# Designing a minibinder against COMM domain-containing protein 5

The target is COMM domain-containing protein 5 from chalcid wasps (Chalcidoidea), possibly just one domain of it. Its site comprises a helix face from Arg175 to Asn197, strands that include Trp159, Tyr167 and Leu171, and a loop from Leu128 to Leu131.

Target sequence: MAFQMQLTSLLGNHTKHISELKQTVVRPLLQLAVKAIDQEYIEEGALEIVSKNFDIPQAIVDEWYAAVLIILKLHLRSPSITIKPAEFKQCLQELKFSPECIQDIFSVLTGSKRPDLMRNFSNKVQFLPHLHACKWRVDIIISSSFMSKVLEPHVLMEWILSNGESYTFELSLSRFHQLRHAVAKLLLEIQRLEVYNVIKNNA

Starting binder, with three helices and 72 residues: GAEDLLAEALDDLLEFVRARARRGKPPPTPQQRDYMVFYLGLNVAASEAEGEERRRLLAMAAPYRDYFRRQA

All structures and binding effects here are computed, not measured. Each variant is compared with the parent, the best design so far. Residues numbered above 72 belong to the target, and the rest to the binder unless stated.

Variant 1. Following A2N/Q32N/E48D, the target is predicted to be bound about as well as by the parent. In helix 2, Glu48 lies against Leu171 and Arg175 and hydrogen-bonds to Ser172. The shorter Asp48 loses Leu171 and Ser172 but forms a salt bridge with Arg175, which may compensate. Neither new asparagine makes lasting contact.

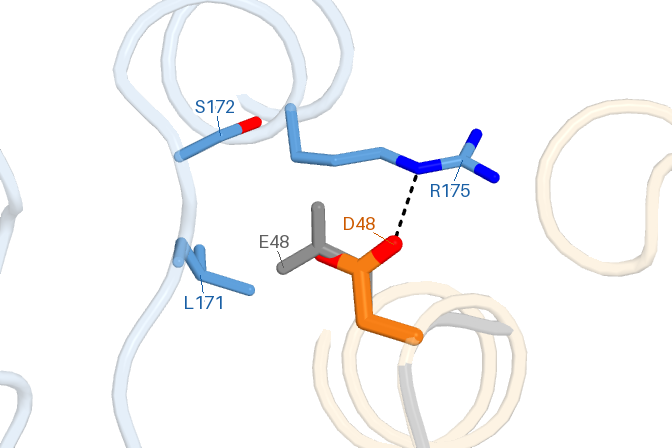
E48D beside target Leu171, Ser172 and Arg175, with the old side chain gray, the new one orange and target residues blue. These views use one predicted model apiece and draw its polar contacts as dashes; the description keeps to bonds found in a majority of the models.

Variant 2. Once D34S/Q71N is made, the binder is expected to grip more tightly. Asp34 in helix 2 rests against His130 and Leu131, whereas the small, neutral Ser34 hydrogen-bonds to the Leu131 backbone. Position 71 stays off the target, so serine is the likelier cause, though it is not tested alone. This variant becomes the parent.

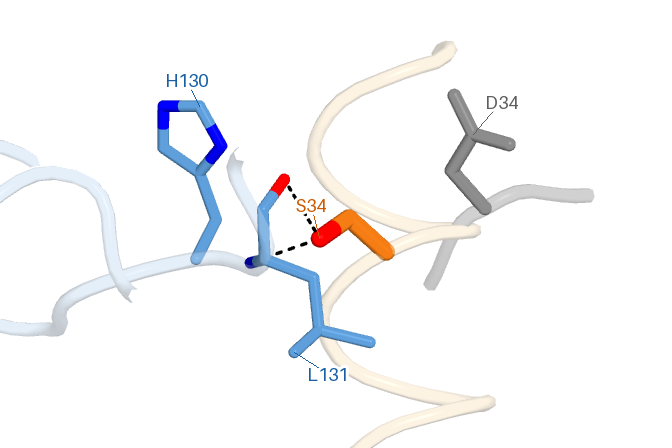
D34S beside target His130 and Leu131.

Variant 3. For P28V/F38H, predicted binding is essentially unchanged. Val28 replaces a loop proline against Ile190. In helix 2, His38 keeps the phenylalanine's contacts with Leu131, Trp159, Leu161 and Tyr167 and adds a hydrogen bond to Tyr167. Glu48 meanwhile loses some contacts, and the parent stays.

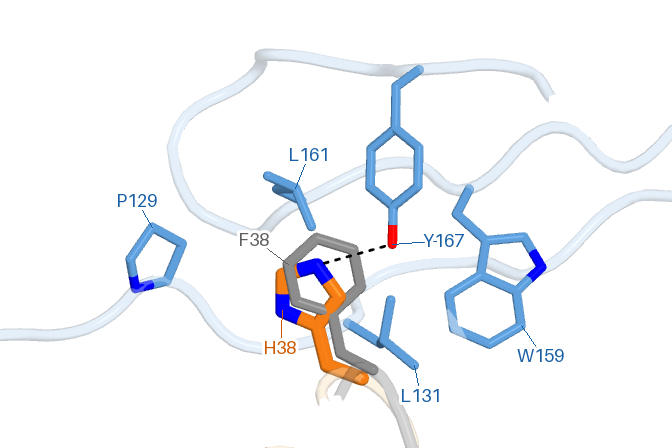
F38H among target Leu131, Trp159, Leu161 and Tyr167.

Variant 4. Following V44A/S47A/E53R, modelled binding matches the parent's. In helix 2, Ala44 still meets Arg175 and Leu179 but loses valine's contact with Leu171, so a smaller nonpolar group seems sufficient. Position 47 only grazes Arg175 either way, and Arg53 merely brushes a target strand.

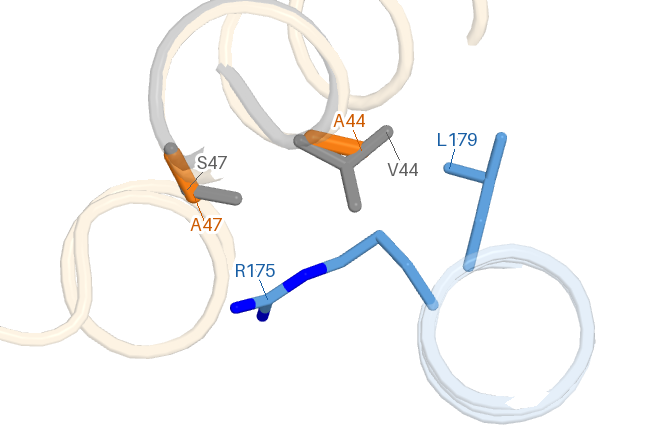
V44A and S47A beside target Arg175 and Leu179.

Variant 5. Once K25L/E48S is made, the predicted grip is about as tight as before. Leu25 loses the loop lysine's faint touch on Asn197. Ser48 gives up the Ser172 hydrogen bonds and hardly reaches Leu171 or Arg175, suggesting that glutamate's contacts are dispensable.

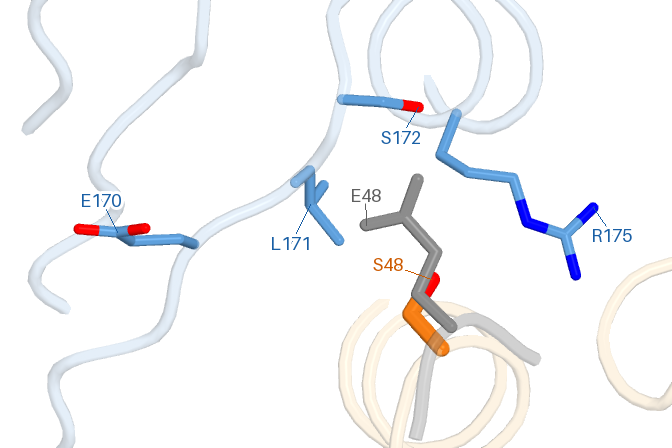
E48S near target Leu171, Ser172 and Arg175.

Variant 6. For S34E/E48K, binding probably deteriorates. Glu34 lies against His130 without serine's bond to Leu131. Lys48 trades glutamate's contacts for a hydrogen bond to the Glu170 backbone. Returning an acid to position 34 may undo the earlier gain, although a positive charge in the region of Arg175 could also cost something.

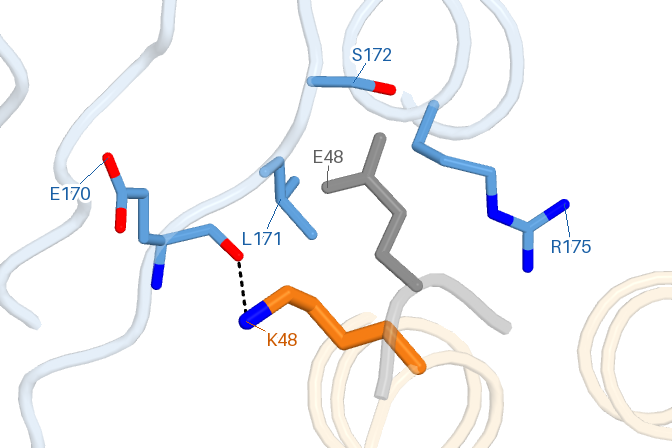
E48K near target Glu170, Leu171, Ser172 and Arg175.

Variant 7. Following D4G/M60R, the target is predicted to be bound as well as by the parent. Position 4 makes no lasting contact. In helix 3, Arg60 keeps methionine's packing on Tyr167, hydrogen-bonds to it and forms a salt bridge with Glu165. These complementary contacts bring no clear gain, so neither swap is kept.

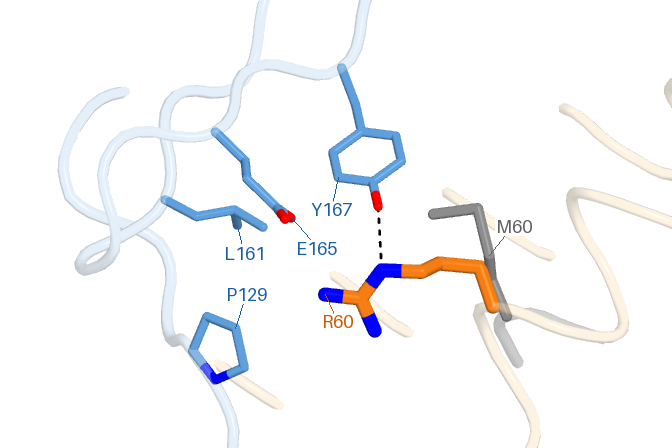
M60R beside target Glu165 and Tyr167.

Variant 8. Once L13I/A21L/Y67V is made, the computed grip stays about the same. In helix 1, Ile13 and Leu21 preserve contacts with Leu186 and Leu193, respectively. In helix 3, Tyr67 touches Leu128 and hydrogen-bonds to the target's Glu40, while Val67 meets Phe121, Lys124 and Val125 instead. One set of contacts may offset the other.

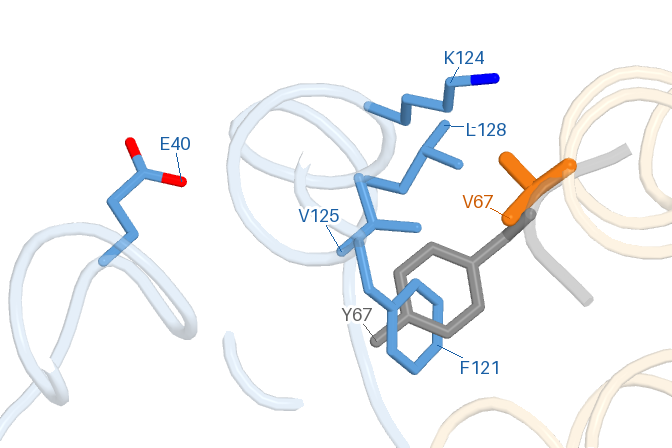
Y67V with target Glu40, Phe121, Lys124, Val125 and Leu128.

Variant 9. For K25Q/M36L, binding probably persists unchanged. Gln25 skims Asn197 just as lysine does. In helix 2, Leu36 takes over methionine's place against Leu186, a nonpolar surface that apparently accepts either shape.

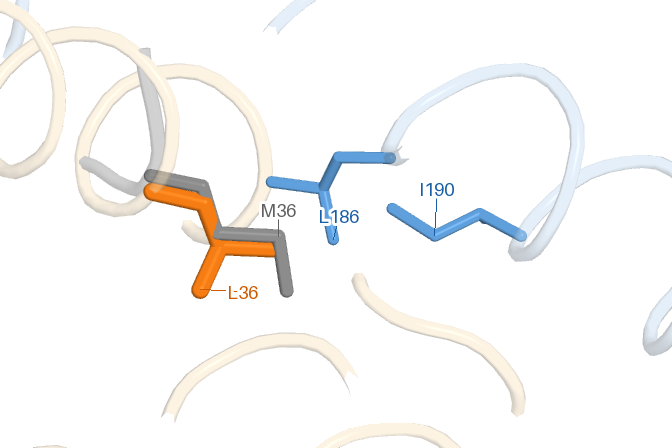
M36L near target Leu186 and Ile190.

Variant 10. Following V44K/Y64Q, predicted binding is far worse than the parent's. Lys44 retains valine's neighbors and hydrogen-bonds to Gln178, but brings a positive charge close to Arg175. In helix 3, Gln64 loses tyrosine's packing on Leu128 and its hydrogen bond to the Pro129 backbone. Repulsion, the missing ring or both could be responsible.

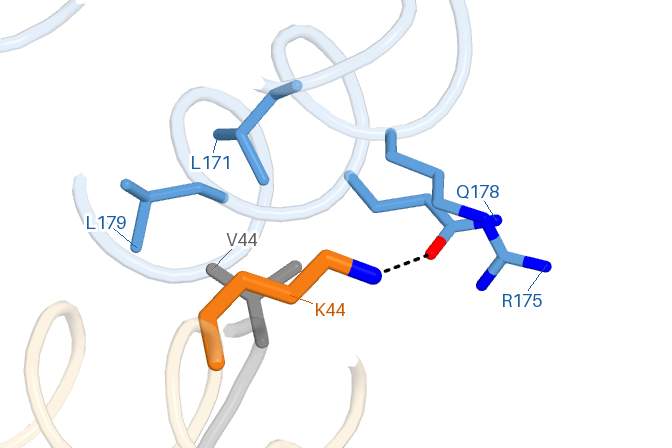
V44K among target Leu171, Arg175, Gln178 and Leu179.

Variant 11. Once Y35R/M60R/P63E is made, the binder is expected to grip more tightly. In helix 2, Arg35 keeps tyrosine's bond to the Leu128 backbone and its contact with His130, but no longer packs against Leu128 or Pro129. Arg60 again bonds to Glu165 and Tyr167, while position 63 only grazes Leu128 either way. Elsewhere, Leu10, Arg33 and Val37 gain contacts with the target helix, and Glu48 loses Leu171 and Ser172. Because M60R brought no gain in variant 7, it cannot simply take the credit. All three swaps pass into the new parent.

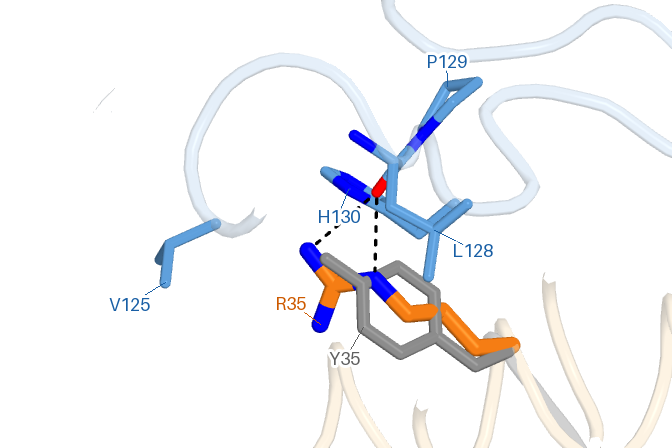
Y35R beside target Leu128, Pro129 and His130.

Variant 12. For L42F/R60F, predicted binding deteriorates sharply. In helix 2, Phe42 sits against Tyr167 as leucine does, but Phe60 loses both of arginine's bonds and has no lasting contact. Phe38 also parts from Tyr167. Since methionine served about as well as arginine earlier, poor accommodation of the new rings may matter beyond the lost salt bridge.

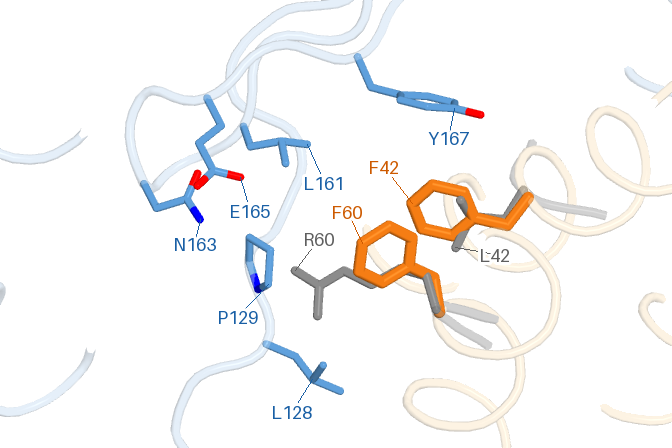
R60F and L42F near target Leu161, Glu165 and Tyr167.

Variant 13. Following L13Y/R18G, the target is predicted to be bound much more weakly. The bulkier Tyr13 still meets Leu186, while Gly18 loses arginine's salt bridge with Glu189 and its proximity to the like-charged Arg192. Leu6 and Val17 each lose a contact too. Added bulk or a helix-destabilizing glycine may disturb the seating of helix 1.

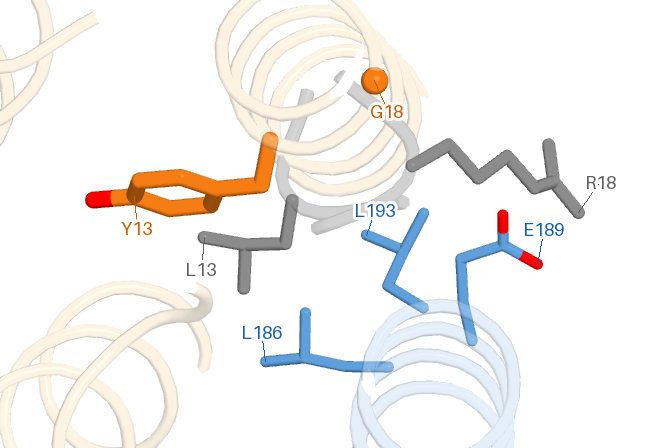
L13Y and R18G near target Leu186, Glu189 and Leu193.

Variant 14. Once L14K/Y67Q is made, the modelled grip is about as tight as the parent's. In helix 1, Lys14 gives up leucine's packing on Leu186 and Glu189, only skimming Lys185 and Glu189. Gln67 keeps the Leu128 contact, reaches Phe127 and hydrogen-bonds to the Leu128 backbone, possibly balancing that loss.

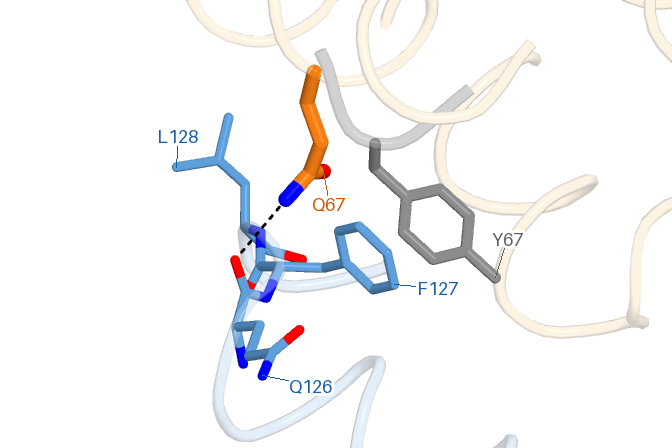
Y67Q beside target Phe127 and Leu128.

Variant 15. For L40V/R60E/Y64N, binding probably deteriorates greatly. In helix 2, the shorter Val40 touches Leu179 instead of Ala182 and Val183. Glu60 loses the bonds to Tyr167 and Glu165, whose charge it now shares. Asn64 loses tyrosine's hold on the target loop. With all three regions altered, blame cannot be assigned to one swap.

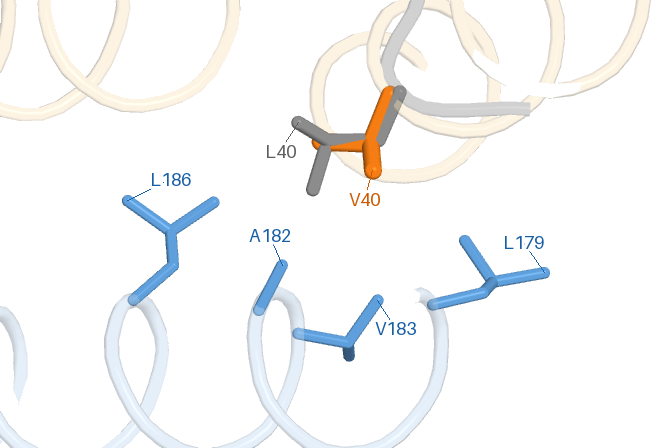
L40V near target Leu179, Ala182 and Val183.

Variant 16. Following L10M/A21V/F38A, predicted binding is level with the parent's. Met10 keeps leucine's contacts with Ala182, Lys185 and Leu186, and Val21 stays against Leu193. Ala38 abandons the ring's packing on Leu131, Trp159, Leu161 and Tyr167, leaving a backbone hydrogen bond to Tyr167. The contacts do not readily explain why this costs so little.

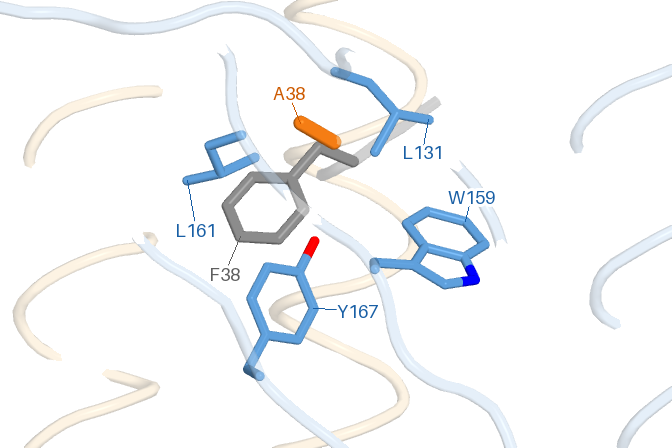
F38A near target Leu131, Trp159, Leu161 and Tyr167.

Variant 17. Once R18D/Q31H/F38I is made, the expected grip is about the same. Asp18 replaces the Glu189 salt bridge with a like-charge encounter, so that bridge alone seems unlikely to explain variant 13. His31 rests on His130 as glutamine does. Ile38 keeps Leu131 and Leu161 and adds His130, but loses Trp159 and Tyr167.

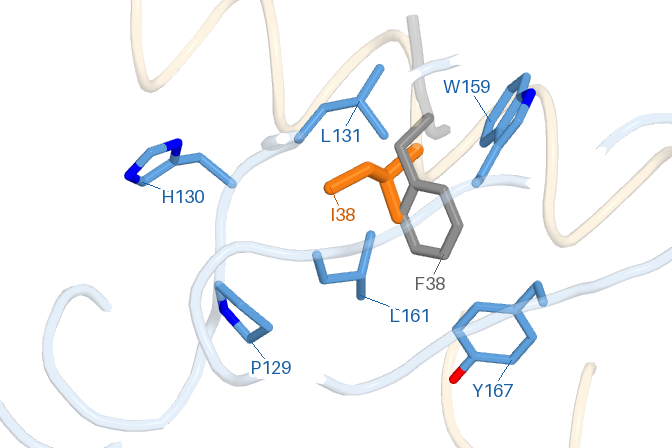
F38I near target His130, Leu131, Trp159, Leu161 and Tyr167.

The best design is variant 11, carrying D34S/Y35R/M60R/P63E/Q71N. It is predicted to bind far better than the starting binder, with a confidently modelled interface.

Final sequence: GAEDLLAEALDDLLEFVRARARRGKPPPTPQQRSRMVFYLGLNVAASEAEGEERRRLLARAAEYRDYFRRNA

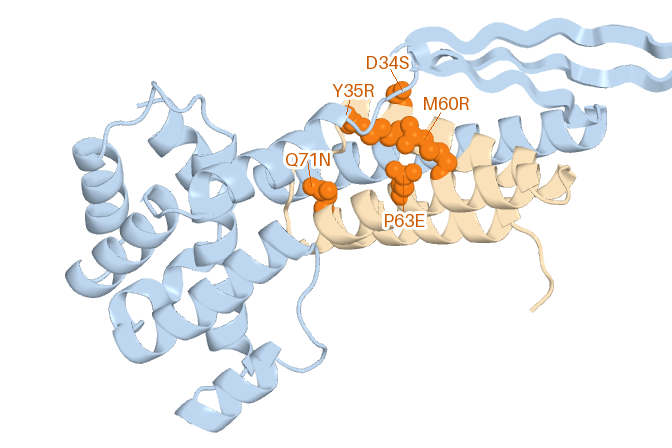
The final complex, with the target pale blue, the binder pale orange and side chains that differ from the start as orange spheres.

The predictions favor a nonpolar surface against the target helix from Leu179 to Leu193, supplied by binder Leu6, Leu10, Leu13, Val17, Ala21, Met36, Val37, Leu40 and Val44. Conservative swaps are tolerated at 10, 13, 21, 36 and 44. At the target loop, the predictions favor a small hydrogen-bonding residue at 34 and tyrosine at 64, with arginine suitable at 35. At the strands, Arg60 complements Glu165 and Tyr167, though methionine also serves. Positions 38, 48 and 67 accept varied side chains despite their contacts.

The swaps to avoid come from combinations with weaker predicted binding, so each is a suspect rather than a proven cause. They are lysine at 44 or 48, glutamate at 34 or 60, aromatic rings at 13, 42 or 60, glycine at 18, valine at 40 and an amide side chain in place of Tyr64.